# Mutations in a minibinder against a Chara braunii stress-response protein

The starting design was a 90-residue minibinder that lay with its second helix against a stress-response A/B barrel domain-containing protein from Chara braunii.

Target sequence: MLRHVALLEMKDGTPDSAVAGILTELESLKRTLPAEVKLVNYTFGQDAGLVPSGNAHVAVVADFEDEDGYRAYQSNAEHQAIIKNFIIPHLRKLTTSQFIIKA

Starting binder: FHLKLKKNGVSLSKEQKKILRAYANEMENIAKEAAKKGSKYAGEIANMNIRVQLDVHLFEEEGDPEEFEPVVKHLKEKIKEAKKLLKAGQ

Predicted starting complex, target first:
Amino acid sequence: MLRHVALLEMKDGTPDSAVAGILTELESLKRTLPAEVKLVNYTFGQDAGLVPSGNAHVAVVADFEDEDGYRAYQSNAEHQAIIKNFIIPHLRKLTTSQFIIKA
Amino acid sequence: FHLKLKKNGVSLSKEQKKILRAYANEMENIAKEAAKKGSKYAGEIANMNIRVQLDVHLFEEEGDPEEFEPVVKHLKEKIKEAKKLLKAGQ
């Protein structure tokens, strides 16, 4: 099983409504991603505020059966549209990692 | 590659922004083509496109005009790499 993690650092002054919009679009994507994505888990949320500074503002964790599922997710048109229209306008930094986990 | 922020409020010209948007659009079109054709490297090209779109977005807003030529060179190199991957994955 392949785990993909994306950490979004938002620009200073990004409104709460922009973060809420991102999360709403990801909930919609969770329901509409095609079977070729082989999605096992899809979890995301706003930083809980437990650390005073230095954390990313949004985290996305997606688990796929294999690399082909991850590649289908990355090239998925609805996913790309969310990134372009809802994420990039407010984004300061994107940090990602993909690693193997045993199910 | 690290994006330098503009100094003393000097921003990119309208023409410089137009040039950057043209490269960003070319990269996006390569990524769309790769996805449409089911290229072996469509995911990698999509990741490259995300990074290019973010770099252009931030540079248009906050970029130092003295970094314009290095940024254009960087964008051209990414487009060349993406085209190579598209060809290799067909």
């Amino acid at each position: 099983m392949l785990r993909h993690v994306a950490l979004l650092e938002m620009k200073d002054g990004t409104p709460d409504s922009a973060v809420a919009g991102i999360l709403t679009e990801l909930e919609s994507l969770k329901r509409t991603l095609p079977a070729e994505v082989k999605l096992v888990n899809y979890t995301f949320g706003q930083d809980a505020g437990l650390v005073p500074s230095g954390n990313a503002h949004v985290a996305v964790v997606a688990d796929f059966e294999d690399e082909d599922g991850y590649r289908a997710y990355q090239s998925n048109a609805e996913h790309q549209a969310i990134i372009k229209n809802f994420i990039i306008p407010h984004l300061r930094k994107l940090t990602t990692s993909q690693f193997i986990i045993k199910a | 590659f690290h994006l330098k922020l503009k100094k003393n409020g000097v921003s990119l010209s309208k023409e410089q922004k137009k040039i950057l948007r043209a490269y960003a659009n070319e990269m996006e079109n390569i990524a769309k083509e790769a996805a449409k054709k089911g290229s072996k490297y469509a995911g990698e090209i999509a990741n490259m496109n995300i990074r290019v779109q973010l770099d252009v977005h931030l540079f248009e807003e906050e970029g130092d005009p003295e970094e314009f030529e290095p940024v254009v060179k960087h964008l051209k190199e990414k487009i060349k790499e993406a085209k190579k991957l598209l060809k290799a994955g067909q």

All structures and effects on binding were computed predictions, not measurements.

Binder A46, I50, L54 and L58 rested against target S75, Q80/I83, L91 and R92, respectively. Binder R51 and H57 hydrogen-bonded to the target backbone. Around them, binder E28, E44, E61 and E62 formed salt bridges with target K84, R71, K11 and R92, in that order. Each candidate was made from and compared with the incumbent, the best design so far.

## 1. A42P, G43E, H57Y

Binder A42 grazed target S75, G43 grazed R71, Q74 and S75, and H57 hydrogen-bonded to K11 and the I88 and P89 backbone. The candidate was expected to be a far weaker binder and could not be placed reliably. Helix distortion by proline, crowding by glutamate or lost histidine bonds could each have contributed.

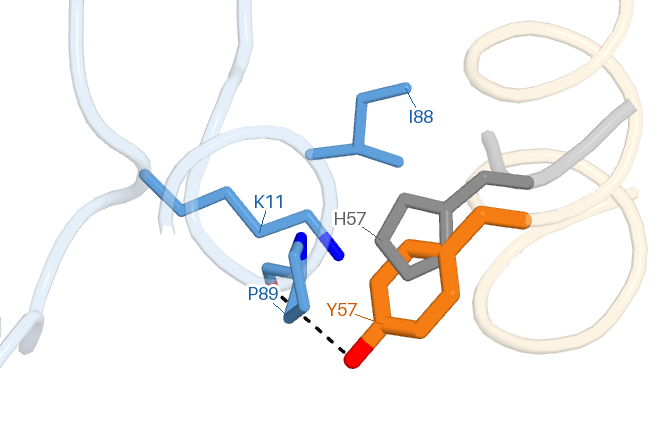
H57Y beside target K11, I88 and P89, with the old side chain gray, the new one orange and target residues blue. The close-ups each come from a single predicted structure, whose polar contacts are dashed; some don't hold up in repeat predictions, and the text doesn't count them.

## 2. A42L, R51D, E62N

Binder A42 lay near target S75, R51 bonded to the L94 backbone, and E62 paired with R92. The mutations were computed to be highly unfavorable, leaving no dependable binding geometry. Aspartate cannot donate arginine's hydrogen bond and asparagine cannot form a salt bridge, so both contacts were plausibly at stake.

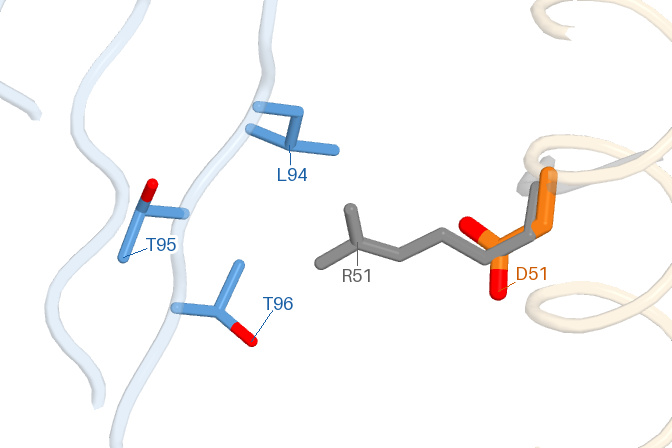
R51D beside target L94, T95 and T96.

## 3. N47M, I50G, E62R

Binder N47 skimmed target Q74, I50 rested on Q80 and I83, and E62 paired with R92. A much weaker binder was expected, and its placement was uncertain. Glycine removed a hydrophobic side chain, while the new arginine may have repelled target R92.

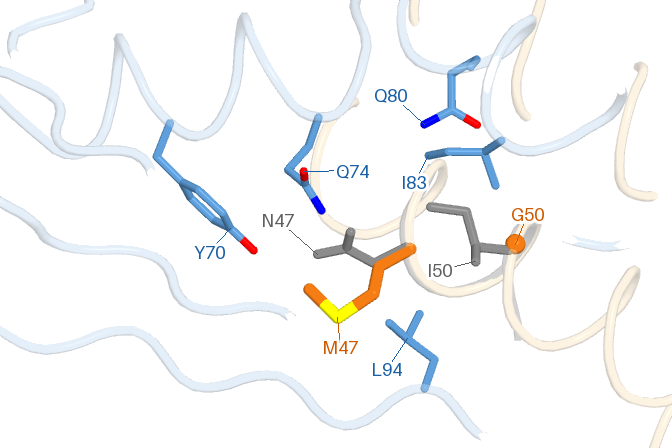
I50G and N47M, overlaid on the earlier pose, near target Y70, Q74, Q80 and I83.

## 4. V71F

Binder V71, in the third helix, had no persistent target contact. The mutation was computed to be roughly neutral and was not kept. F71 also stayed off the target. The salt bridge from binder E44 to target R71 disappeared, suggesting that it mattered little.

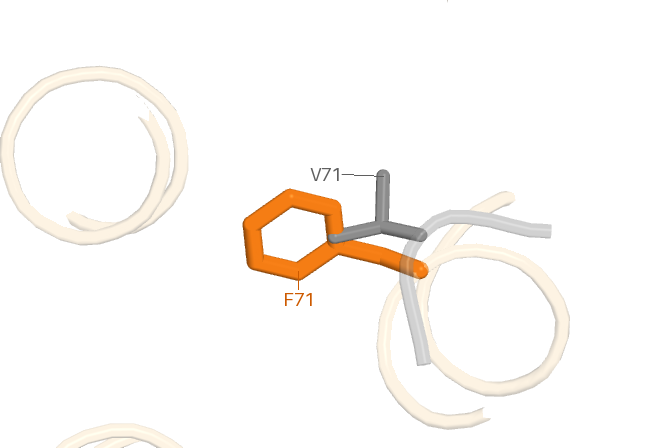
V71F, with no target residue close enough to draw.

## 5. E28Q, A42N, L54I

Binder E28, in the first helix, paired with target K84, while A42 grazed S75 and L54 leaned on L91. This combination was computed to be strongly unfavorable. Q28 lost the salt bridge, N42 remained marginal, and binder I50 left target Q80. Although I54 reached target I88, L91 and L94, and binder R51 gained a bond to T96, the added contacts apparently did not compensate.

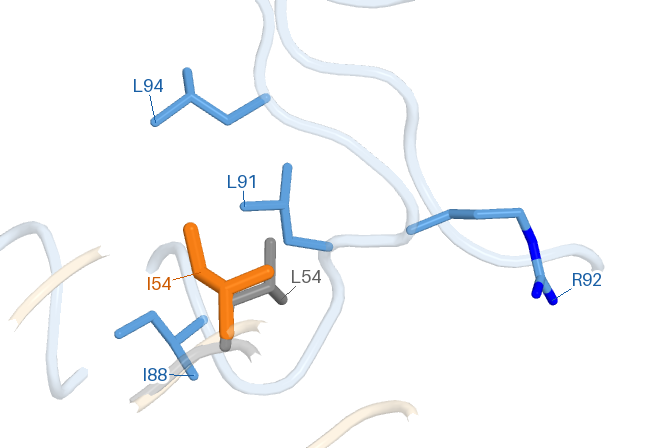
L54I among target I88, L91, R92 and L94.

## 6. E44F, H57R, E62R

Binder E44 and E62 paired with target R71 and R92, and H57 engaged K11, I88 and P89. The candidate was expected to be a far weaker binder. No reliable complex emerged, possibly because the new arginines faced the positive charges of target K11 and R92.

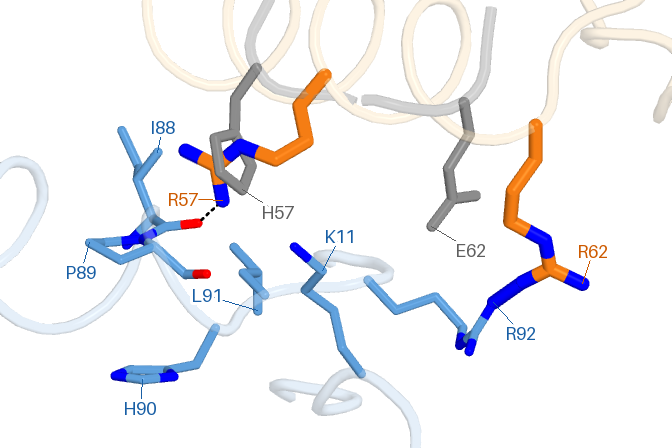
H57R and E62R near target K11, I88, P89 and R92.

## 7. Q53K

Binder Q53 made glancing contact with target I88. Lysine here was computed to be unfavorable. K53 brushed both I88 and K84 of the target, so repulsion between the lysines was a possible cause.

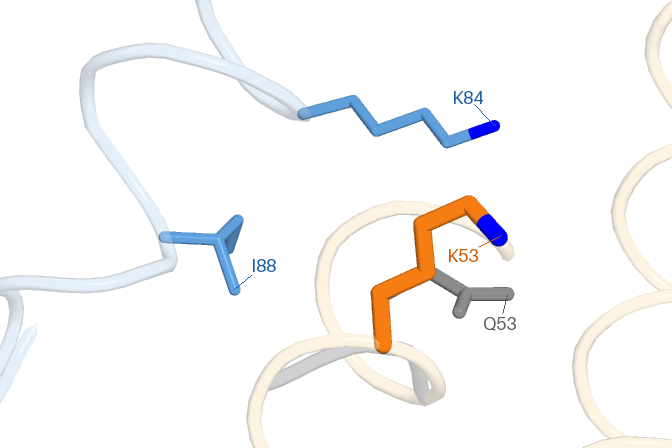
Q53K beside target K84 and I88.

## 8. I50V, R51N, L58F

Binder I50 contacted target Q80 and I83, R51 held L94, and L58 lay against R92. A much weaker binder was expected. V50 kept only I83, while N51 and F58 lost steady contact. Binder L54 gained target L94, but the E44 and E62 salt bridges and the H57 bond to target P89 vanished. Shorter side chains at 50 and 51 may have loosened the fit, though no mutation was isolated.

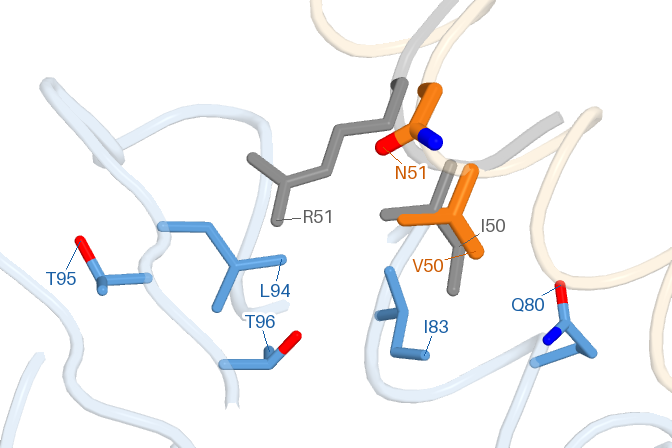
I50V and R51N near target Q80, I83 and L94.

## 9. E44D, A46E, E62M

Binder E44 and E62 bridged to target R71 and R92, and A46 sat against S75. The set was computed to be highly unfavorable, with no trustworthy placement. Glutamate may have been too large for the space at 46, and methionine removed the charge at 62.

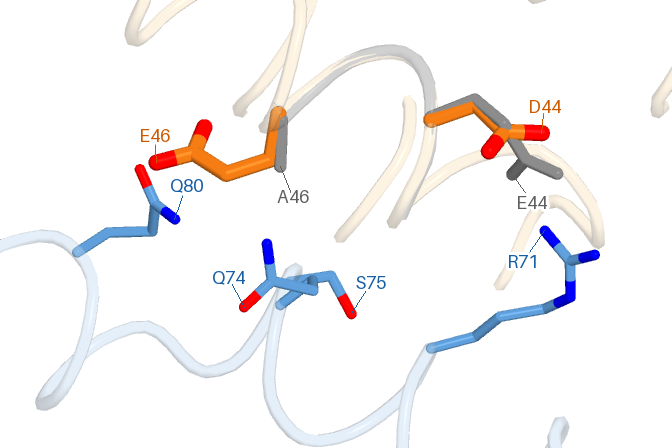
A46E and E44D, overlaid on the earlier pose, near target R71, Q74, S75 and Q80.

## 10. E28A, R51N, E61P

Binder E28 and E61 paired with target K84 and K11, and R51 bonded to L94. The result was expected to be a far weaker binder. None of the new residues held a target contact, and the binder's E44 and E62 salt bridges also went. Widespread loss of polar contacts was a likely cause, perhaps compounded by proline in the helix.

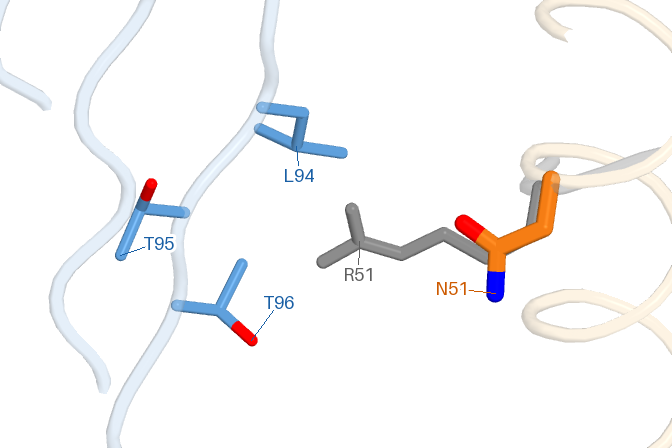
R51N beside target L94, T95 and T96.

## 11. E61Q

Binder E61 formed a salt bridge with target K11. Predicted binding was essentially unchanged, and the incumbent stayed. Q61 hydrogen-bonded to K11, suggesting that a neutral polar partner sufficed. The binder's E44 salt bridge and H57 packing against K11 lapsed without evident cost.

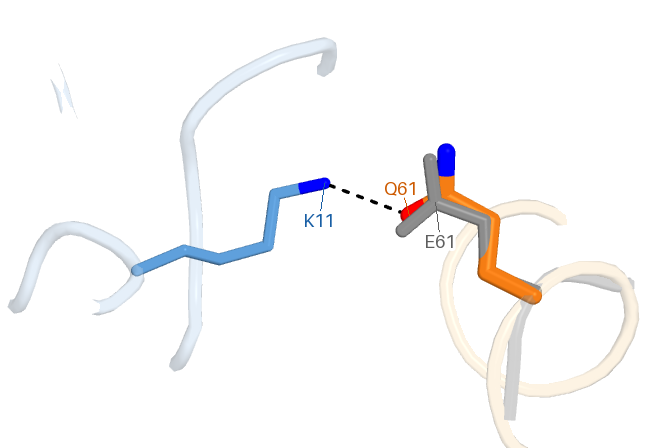
E61Q beside target K11.

## 12. N49G, I50F, E62D

Binder N49 skimmed target Q80, I50 contacted Q80 and I83, and E62 paired with R92. The mutations were computed to be strongly unfavorable. G49 lost contact and the E44 bridge lapsed, yet D62 kept its bridge and F50 reached target I83, I88, L91 and L94. These contacts did not explain so large a decline, though glycine may have destabilized the helix.

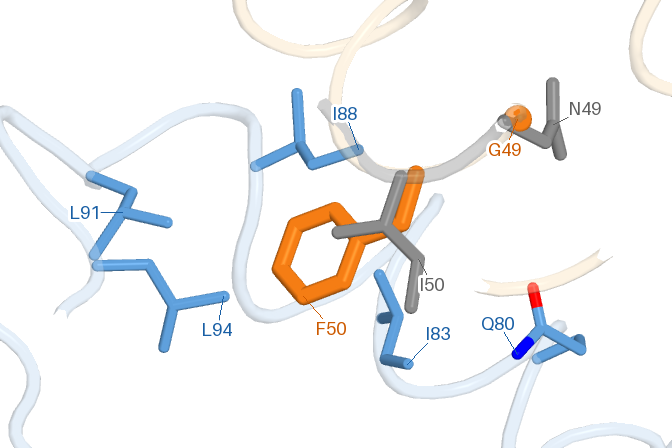
I50F and N49G near target Q80, I83, I88, L91 and L94.

## 13. L54N

Binder L54 rested on target L91. The candidate was expected to be a weaker binder. N54 still touched L91 and binder L58 gained target K11, but H57 lost its K11 packing and its bond to the I88 backbone. A polar amide probably suited this hydrophobic patch less well than leucine.

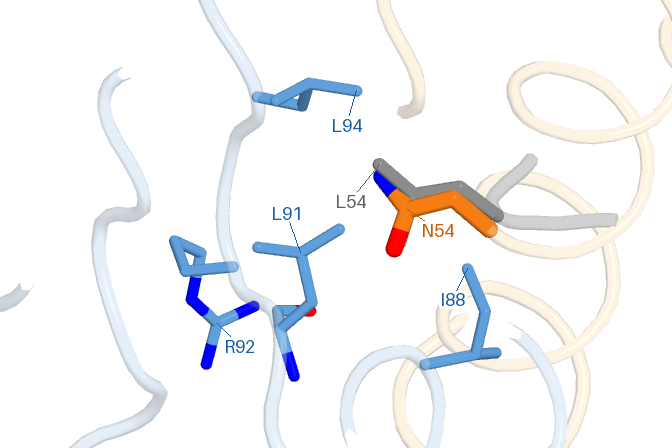
L54N among target I88, L91, R92 and L94.

## 14. E44S

Binder E44 paired with target R71. Serine was computed to be about neutral and was not adopted. S44 only brushed target R71 and Q74, a more direct indication that this salt bridge was dispensable.

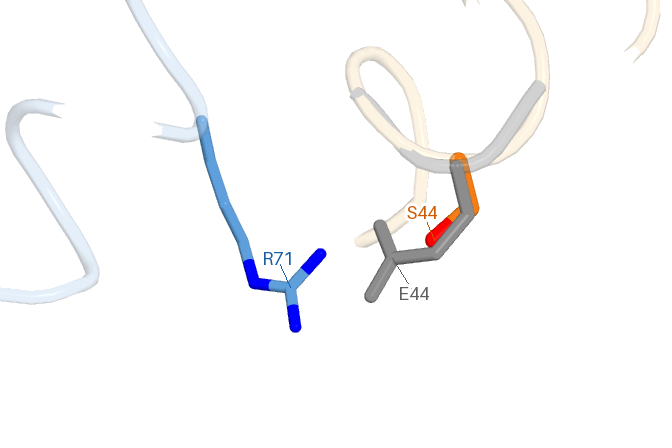
E44S beside target R71.

## 15. E62H

Binder E62 formed a salt bridge with target R92. Histidine was computed to be unfavorable. H62 made no lasting contact, and binder H57 lost its packing against target K11. Since that packing had been expendable in candidate 11, the missing charge pair was the likelier cause.

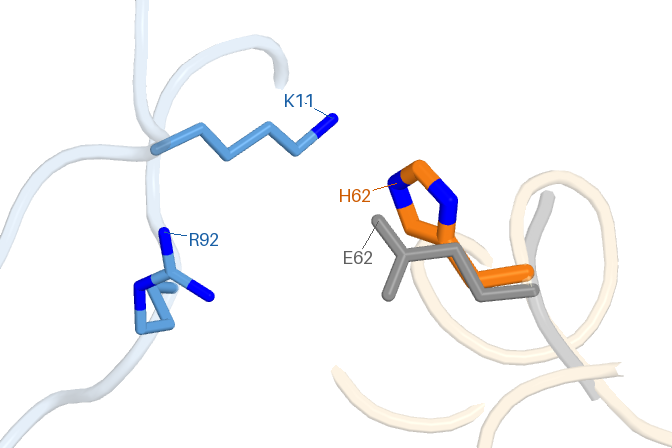
E62H near target K11 and R92.

## 16. L3F, E60V, P70K

Binder L3 in a loop, E60 in the second helix and P70 in the third all lacked stable target contacts. The candidate was expected to be a stronger binder and became the incumbent, carrying all three mutations forward. The new residues also stayed off the target, and binder H57 lost its packing against target K11, so contacts did not explain the gain. An effect on the binder's own fold was possible.

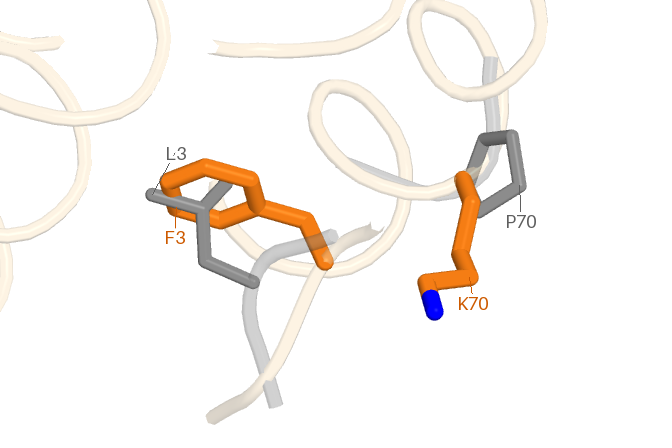
L3F and P70K, with no target residue close enough to draw.

## 17. E28G, A46G, R51A

In the new incumbent, binder E28 paired with target K84, A46 grazed Q74, S75 and Q80, and R51 held L94. The mutations were computed to be unfavorable and were dropped. G28 and A51 lost their contacts. These losses probably outweighed new hydrogen bonds from binder N49 and the G46 backbone to target Q80, and new packing of binder A35 against target S75.

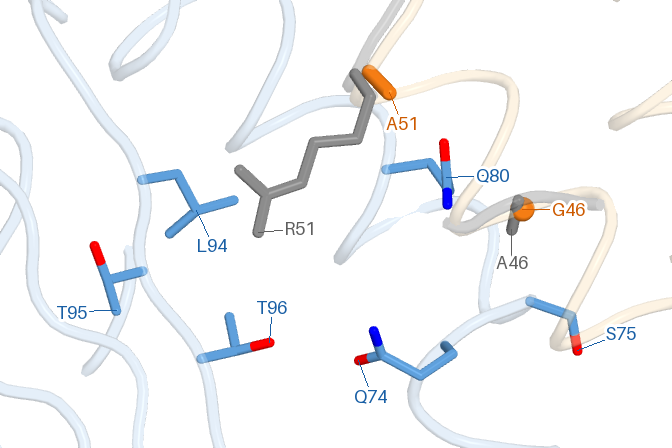
A46G and R51A near target Q74, S75, Q80 and L94.

## 18. G43A

Binder G43 lightly contacted target R71, Q74 and S75. With alanine, the design was expected to be a stronger binder, and it became the incumbent. A43 nestled against target R71, while binder Q53 replaced L54 against target I88. The added methyl group probably filled a small gap and may have steadied the helix.

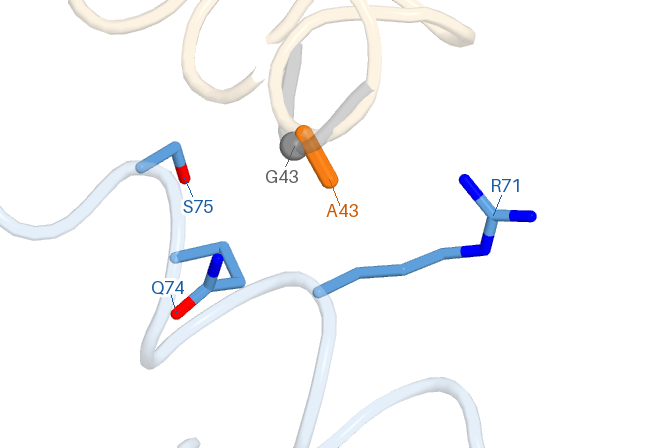
G43A beside target R71, Q74 and S75.

## The final design and what the target favored

Candidate 18 was the best overall, combining L3F, G43A, E60V and P70K.

Final binder: FHFKLKKNGVSLSKEQKKILRAYANEMENIAKEAAKKGSKYAAEIANMNIRVQLDVHLFVEEGDPEEFEKVVKHLKEKIKEAKKLLKAGQ

It was expected to be a far stronger binder than the start. Its confidently predicted interface retained the original salt bridges and included hydrogen bonds from binder N47 to target Y70 and Q74.

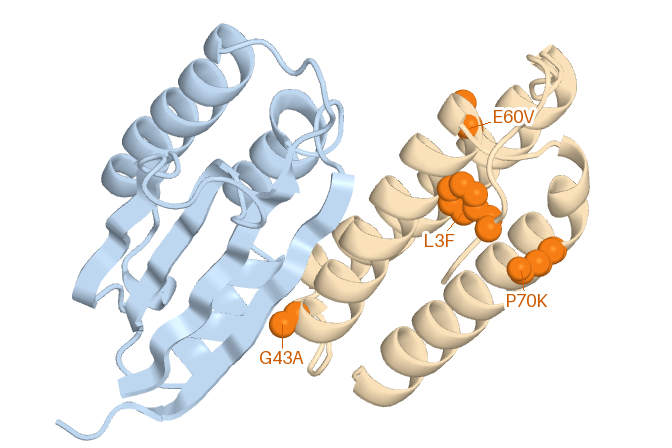
The final complex, with the target pale blue, the binder pale orange and side chains that differ from the start as orange spheres.

The predictions favored a helix with a hydrophobic center, binder I50 and L54 against target I83 and L91, flanked by R51 and H57 bonding to the target backbone at L94, I88 and P89. Single mutations supported leucine over asparagine at 54, an acidic side chain at 62 facing target R92, and alanine over glycine at 43. Binder E28, I50, R51, H57 and L58 also appeared worth keeping, although they were changed only in combinations. Position 44 tolerated serine and position 61 glutamine, so the salt bridges were not equally valuable.

The predictions disfavored lysine at binder position 53, near target K84, and combinations that put arginine opposite target K11 or R92. Combinations that introduced glycine or proline into the binding helix or shortened R51 also fared poorly. Extra contacts alone did not ensure a predicted gain: the favored designs preserved the central side chains and changed only a small peripheral residue or positions away from the interface.